Researcher: The target is the exodeoxyribonuclease 7 small subunit from an unclassified Candidatus Epulonipiscium.

Target sequence: MSKKISFEENLRNLENIVNELALGNITLDDTVEKYKKGMDFAAKCSKELQKAEAEINIYMNEQFVPFKDEVSGLS

Starting minibinder: PSSIELAKLELDKTVAKLMKPTMDELLVLSPTNDPKEIDAFYDLMEEDVKDMPKAAKLVKEYRAKFEALQ

Modelled complex:
Amino acid sequence: MSKKISFEENLRNLENIVNELALGNITLDDTVEKYKKGMDFAAKCSKELQKAEAEINIYMNEQFVPFKDEVSGLS
Amino acid sequence: PSSIELAKLELDKTVAKLMKPTMDELLVLSPTNDPKEIDAFYDLMEEDVKDMPKAAKLVKEYRAKFEALQ
């Protein structure tokens, strides 16, 4: 499963919520519900970025071979 | 700038896009709704965007507008 597709899909879904809110003429409860739905998609996007950032940091450390008893593929 | 940094910026911008119509609607709704419920909603929004500078700035500006109407 591609992480790039998941991020872009979640971002697109967030933008759809934005369009729904922009229409207005809804109740306070509906506004809260749509906001929370949008933030659920944003949280998924944020999680994907954190995973990607962590993978980059791991990759960088492997290239510079940290010294701890030869790093036998456990790092 | 890294591709992750660009994606973080795009997410922050998109969350700010969510916040604006949400908070515009809250201003419209404020005369006919309990201000304590709206205030609690602002508390929720500020926590949600504390790590998103663009969105956090926008929420703070709108909260000040709401409070000025009270």

Modeller: All structures and binding effects here are computed rather than measured.

Researcher: Is binding preserved, improved or reduced with isoleucine in place of the binder's Val15?

Modeller: Preserved, by prediction. In the binder's first helix, valine rests against target Met39, while the slightly larger isoleucine meets Ala42 instead. One hydrophobic contact replaces another, and valine stays in the baseline, the best design so far.

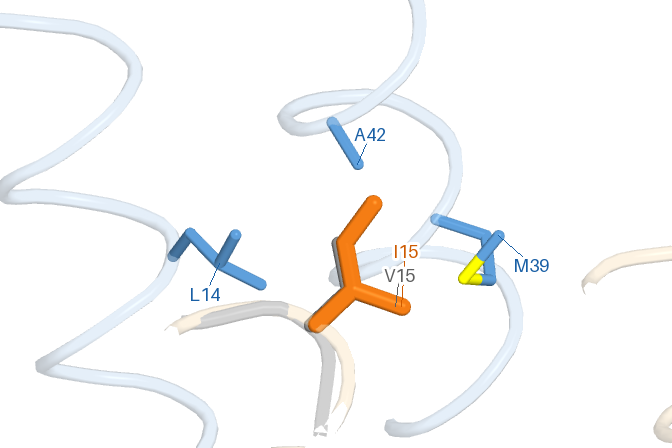
Isoleucine in place of Val15 near target Met39 and Ala42, with the old side chain gray, the new one orange and target residues blue. Each close-up shows one of several predicted models, with close polar atoms joined by dashes; the text follows the consensus of the predictions, so the two can differ.

Researcher: How would you rate arginine in place of Glu10, in the same helix?

Modeller: Beneficial, the predictions say. Glutamate sits close to the like charge of target Glu15. Arginine forms a salt bridge with target Glu8 and lies against target Leu11. Removing an acid from this acidic patch probably helps, and this mutant becomes the baseline.

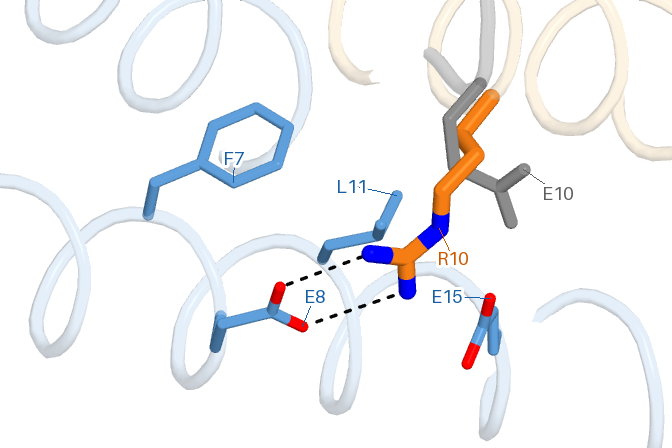
Arginine in place of Glu10, with target Glu8, Leu11 and Glu15.

Researcher: What does aspartate in place of Thr14 do to recognition of the target?

Modeller: Predicted recognition suffers. Threonine touches target Leu11, Leu14 and Glu15, but aspartate keeps only Leu11. A negative charge probably sits poorly between leucines and a glutamate, so threonine stays.

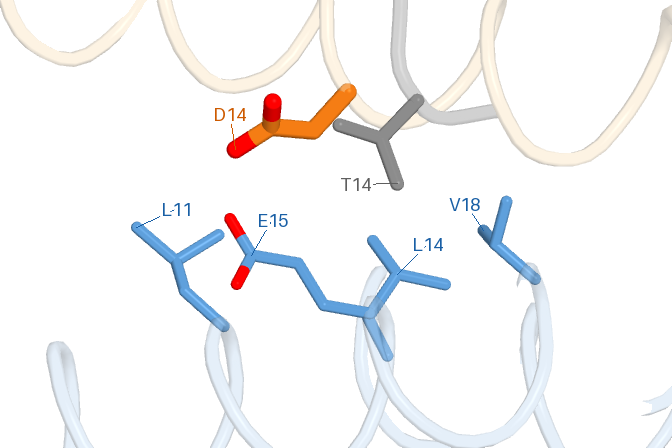
Aspartate in place of Thr14, with target Leu11, Leu14 and Glu15.

Researcher: Does binding change with leucine in place of Glu5 and tryptophan in place of Lys8?

Modeller: It is predicted to hold. Neither residue at position 5 steadily touches the target. Tryptophan gives up lysine's salt bridge to target Glu53 for a hydrogen bond, keeps Leu49 and adds Ser46 and Gln50. The broader contact may offset the lost charge pairing. Neither edit is kept.

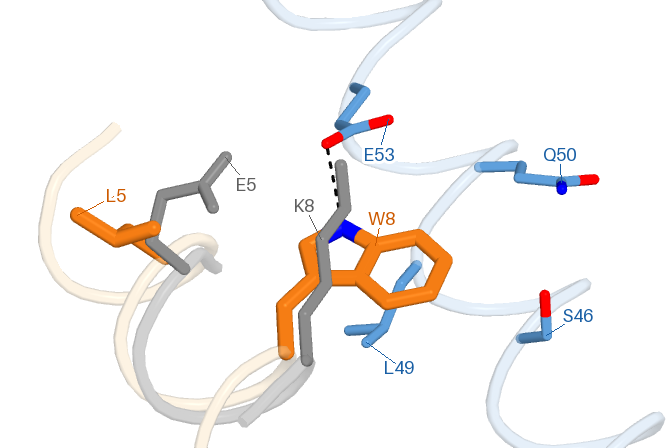
Tryptophan in place of Lys8 and leucine in place of Glu5, with target Ser46, Leu49, Gln50 and Glu53.

Researcher: Rate isoleucine in place of the binder's Leu11.

Modeller: Most likely harmful. Leucine fits against target Ala42, Cys45 and Ser46. Isoleucine keeps Cys45 but shifts to Phe7 and Leu49, and binder Ala7 loses target Phe7. Branching nearer the backbone may spoil the fit, so leucine stays.

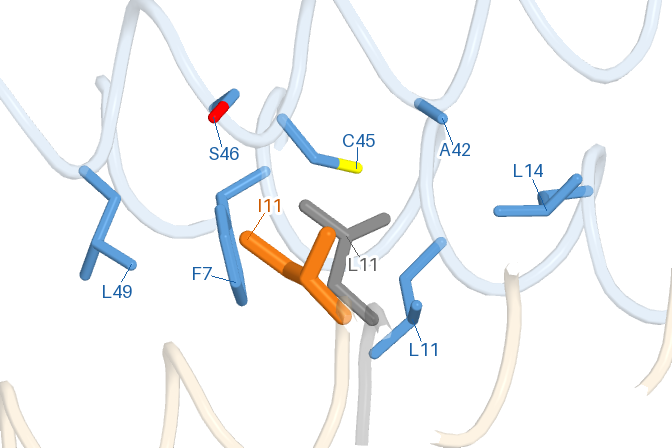
Isoleucine in place of Leu11, with target Phe7, Ala42, Cys45, Ser46 and Leu49.

Researcher: How is recognition affected by histidine in place of Arg10?

Modeller: It looks essentially the same in the predictions. Histidine loses the salt bridge to target Glu8, but still touches Leu11 and hydrogen bonds to Glu15. Apparently either polar partner suits this acidic patch. Arginine remains.

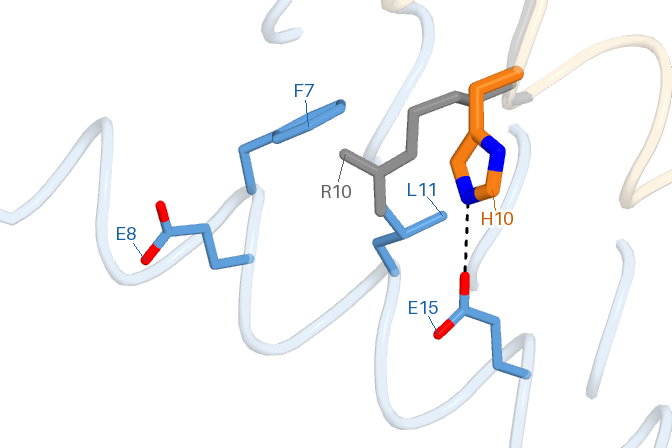
Histidine in place of Arg10, with target Glu8, Leu11 and Glu15.

Researcher: Is binding preserved, improved or reduced with methionine in place of Leu18?

Modeller: Improved, by prediction, and this mutant becomes the baseline. Midway along the binder's first helix, both side chains touch target Leu14, Val18, Leu21, Tyr35, Gly38 and Met39. Flexible methionine might settle more easily into this hydrophobic pocket, but the contacts don't explain the gain.

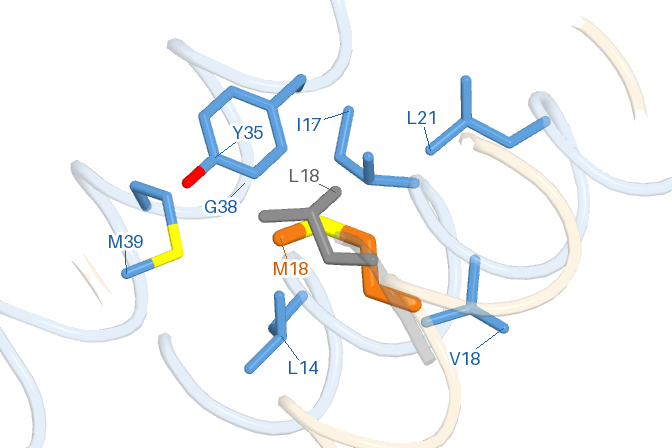
Methionine in place of Leu18, with target Leu14, Val18, Leu21, Tyr35, Gly38 and Met39.

Researcher: How do you rate arginine in place of Met18 with glutamine in place of Leu29?

Modeller: Very harmful, the predictions say. Arginine hydrogen bonds to the backbone of target Lys34 but loses Tyr35, Gly38 and Met39. Glutamine gives up target Leu28 and hydrogen bonds to Thr31 and the backbone of Ile26 and Thr27, while binder Glu25 loses its backbone bonds to that loop. Burying a charge is probably costly, though either edit could be responsible. Both are dropped.

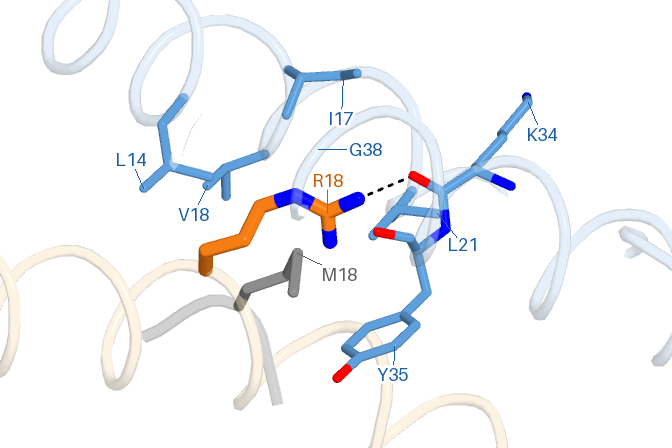
Arginine in place of Met18, with target Leu21, Lys34, Tyr35 and Gly38.

Researcher: What happens to recognition with alanine in place of Arg10 and leucine in place of Met18?

Modeller: It is expected to suffer. Alanine has no lasting target contact, so the salt bridge to Glu8 goes, and leucine keeps most of the pocket but misses target Leu21. Both earlier gains are disturbed at once, so I can't divide the blame. The baseline stands.

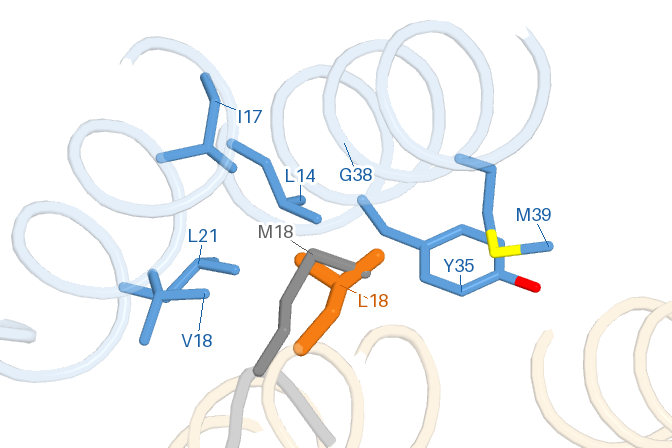
Leucine in place of Met18, with target Leu14, Leu21, Tyr35 and Met39.

Researcher: Does binding change with alanine in place of Pro21 and asparagine in place of Glu25?

Modeller: It is predicted to improve, and both edits enter the baseline. Alanine touches target Leu21 and Ala22, as proline does. Asparagine stays against target Ile26, but hydrogen bonds to the backbone of Leu21, whereas glutamate bonds to that of Asn25 and Ile26. Binder Met18 loses target Leu14 and Leu21. Removing proline may relax the first helix, but neither edit can be credited alone.

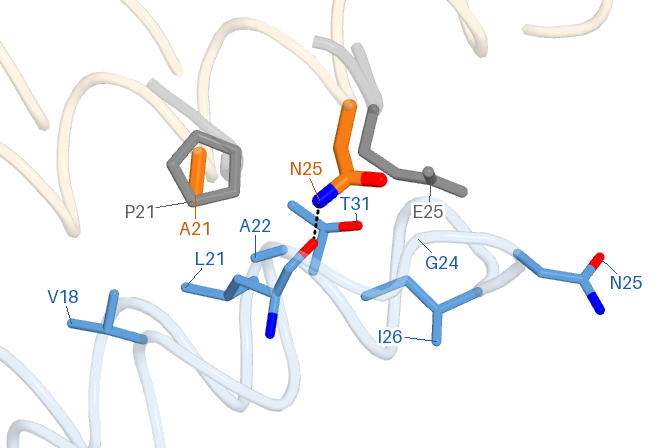
Asparagine in place of Glu25 and alanine in place of Pro21, with target Leu21, Ala22, Asn25 and Ile26.

Researcher: Rate histidine in place of Asn33, in the loop between the binder's helices.

Modeller: Most likely neutral. Both residues lean on target Leu28, which binder Glu37 also reaches in this mutant. The extra contact seems to add little, and asparagine stays.

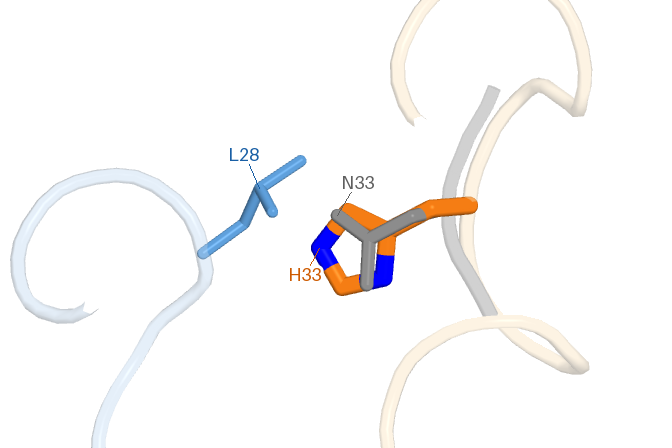
Histidine in place of Asn33, with target Leu28.

Researcher: How is recognition affected by leucine in place of Met18 with alanine in place of Asp39?

Modeller: The predictions show essentially no change. Position 39, in the binder's second helix, has no steady contact either way. Leucine keeps methionine's partners and adds target Leu14. Methionine's earlier advantage may therefore depend on its surroundings, or the alanine may mask it. Neither edit is kept.

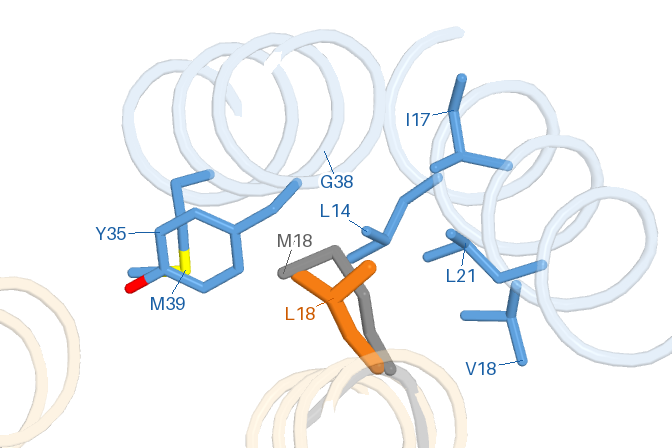
Leucine in place of Met18, with target Leu14, Val18, Tyr35, Gly38 and Met39.

Researcher: Is binding preserved, improved or reduced with leucine in place of Met19 and methionine in place of Asn25?

Modeller: Preserved, by prediction. Leucine only grazes target Tyr35, which Met19 rests on. At position 25, methionine trades the backbone hydrogen bond for packing against target Gly24, Ile26 and Thr31, so that bond seems replaceable. The baseline stays.

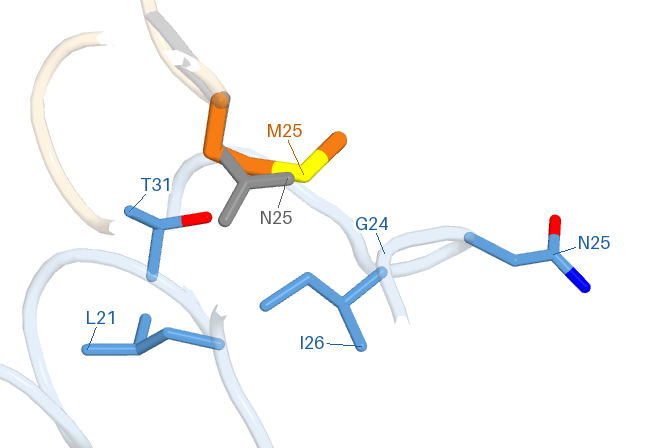
Methionine in place of Asn25, with target Leu21, Gly24, Ile26 and Thr31.

Researcher: How would you rate isoleucine in place of Ala7 with glutamate in place of Leu26?

Modeller: Harmful, the predictions say. Isoleucine meets the same target Phe7 and Leu49 as alanine. Leu26 only brushes target Leu28 and Thr31, and glutamate only Leu28. Elsewhere, binder Arg10 gains a salt bridge to target Glu15, but binder Leu11 loses Ala42 and binder Leu29 loses Thr27. Crowding or the new charge could be the cause, and both edits are dropped.

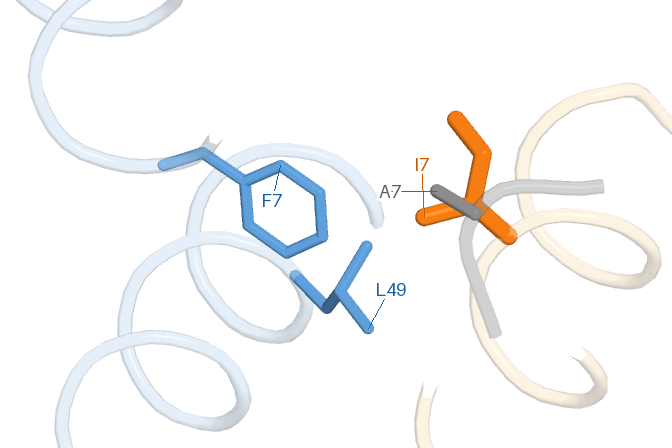
Isoleucine in place of Ala7, with target Phe7 and Leu49.

Researcher: What do tyrosine in place of Met18 and tyrosine in place of Thr22 do to recognition?

Modeller: Predicted recognition suffers badly. Tyr18 gains target Leu14, Ile17, Leu21 and a hydrogen bond to the backbone of Tyr35, but loses Val18 and Met39. Tyr22 keeps target Tyr35 and adds Thr31, which binder Phe41 loses. Two bulky rings may be too much for the centre of the interface. Neither is kept.

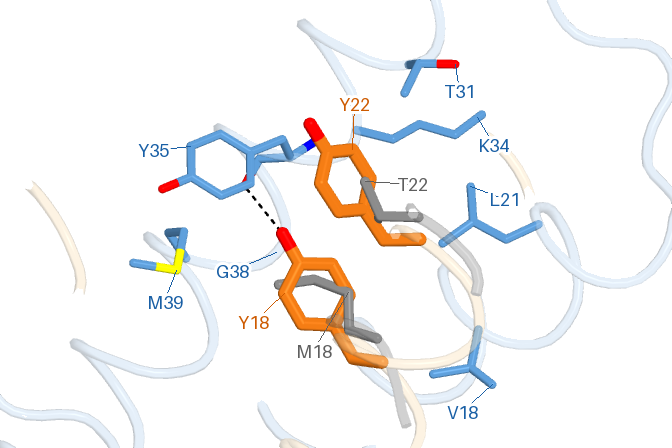
Tyrosines in place of Met18 and Thr22, with target Leu21, Thr31, Tyr35 and Met39, the old binder overlaid on the new pose.

Researcher: Does binding change with valine in place of Phe41, in the second helix?

Modeller: It is predicted to hold. Phenylalanine covers target Thr31, Val32 and Tyr35, and valine only Val32. Binder Lys17 and Leu44 pick up target Val18 and Lys36 respectively, which may compensate. The ring looks dispensable, but stays.

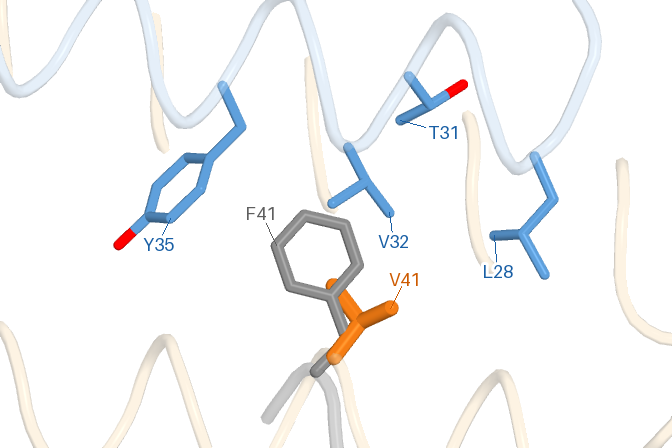
Valine in place of Phe41, with target Thr31, Val32 and Tyr35.

Researcher: Rate isoleucine in place of Leu26.

Modeller: Most likely neutral. Leucine only skims target Leu28 and Thr31, and isoleucine has no steady contact, so there seems little to lose. Leucine remains.

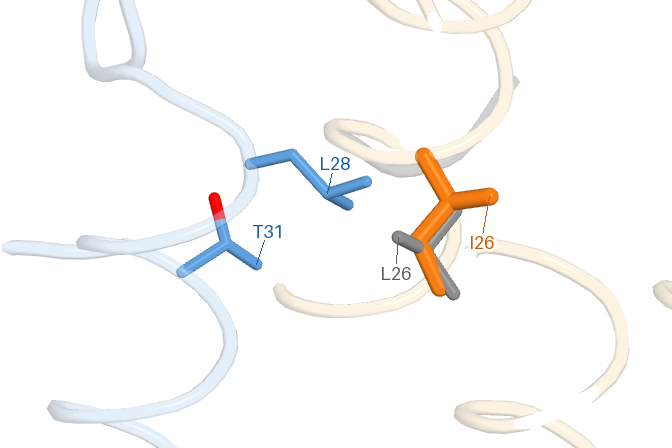
Isoleucine in place of Leu26, with target Leu28 and Thr31.

Researcher: How is recognition affected by tyrosine in place of Phe41?

Modeller: It looks much the same in the predictions. Tyrosine keeps target Val32 and trades Thr31 and Tyr35 for Leu28. Like valine, it suggests a tolerant position. The baseline stands.

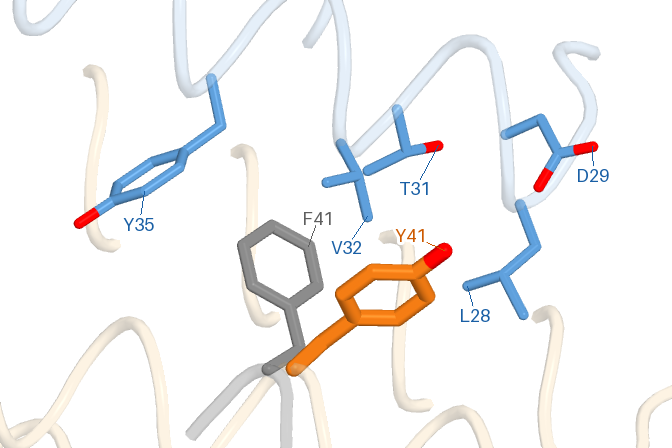
Tyrosine in place of Phe41, with target Leu28, Thr31, Val32 and Tyr35.

Researcher: Is binding preserved, improved or reduced with phenylalanine in place of Met19 and histidine in place of Asn33?

Modeller: Preserved, by prediction. Phenylalanine keeps target Tyr35 and adds Met39, while histidine again rests on Leu28. The added packing brings no evident benefit, and neither edit is kept.

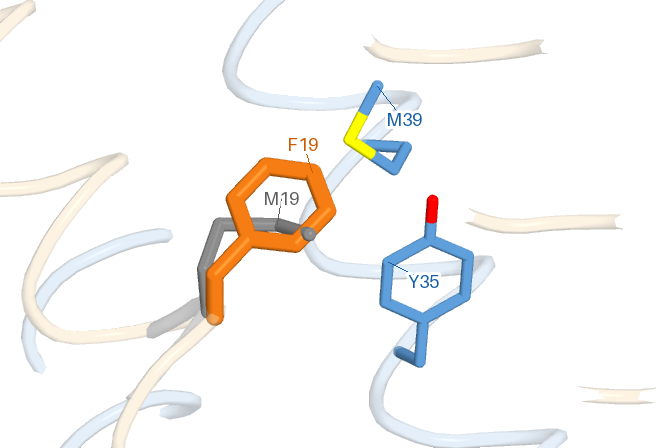
Phenylalanine in place of Met19, with target Tyr35 and Met39.

Researcher: Which design comes out best?

Modeller: The baseline carrying Arg10, Met18, Ala21 and Asn25. Its predicted binding is far better than the starting design's, and its interface is modelled with confidence.

Final sequence: PSSIELAKLRLDKTVAKMMKATMDNLLVLSPTNDPKEIDAFYDLMEEDVKDMPKAAKLVKEYRAKFEALQ

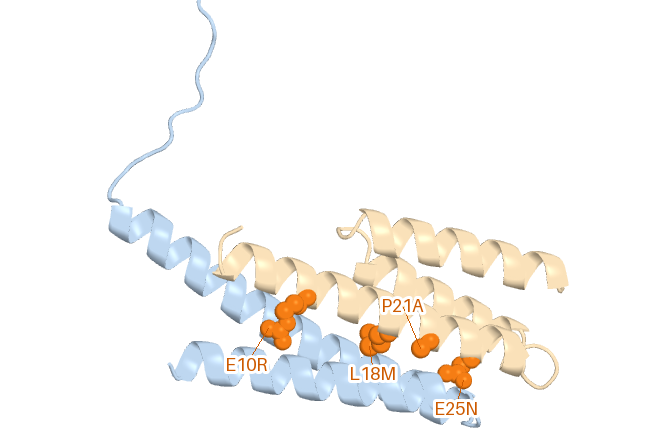
The final complex, with the target pale blue, the binder pale orange and side chains that differ from the start as orange spheres.

Researcher: What does this target want from a binder?

Modeller: The predictions favor a mostly hydrophobic face along the first helix. They prefer leucine at binder position 11, against target Ala42, Cys45 and Ser46, and threonine at 14, beside the target's leucines. Position 18 suits methionine, or leucine in some settings, against target Val18, Tyr35, Gly38 and Met39. Binder Met19, Thr22, Phe41, Leu44, Met45 and Asp48 surround target Tyr35, though positions 19 and 41 tolerate change.

At the edges, the predictions favor arginine or histidine at binder position 10, facing target Glu8 and Glu15, and alanine at 21 together with asparagine at 25. Lys8 pairs with target Glu53, but appears replaceable.

They argue against acids at binder positions 10 and 14, and isoleucine at 11. The largest predicted losses come with arginine or tyrosine at 18, each alongside another edit, so charge and bulky rings are best kept out of that pocket.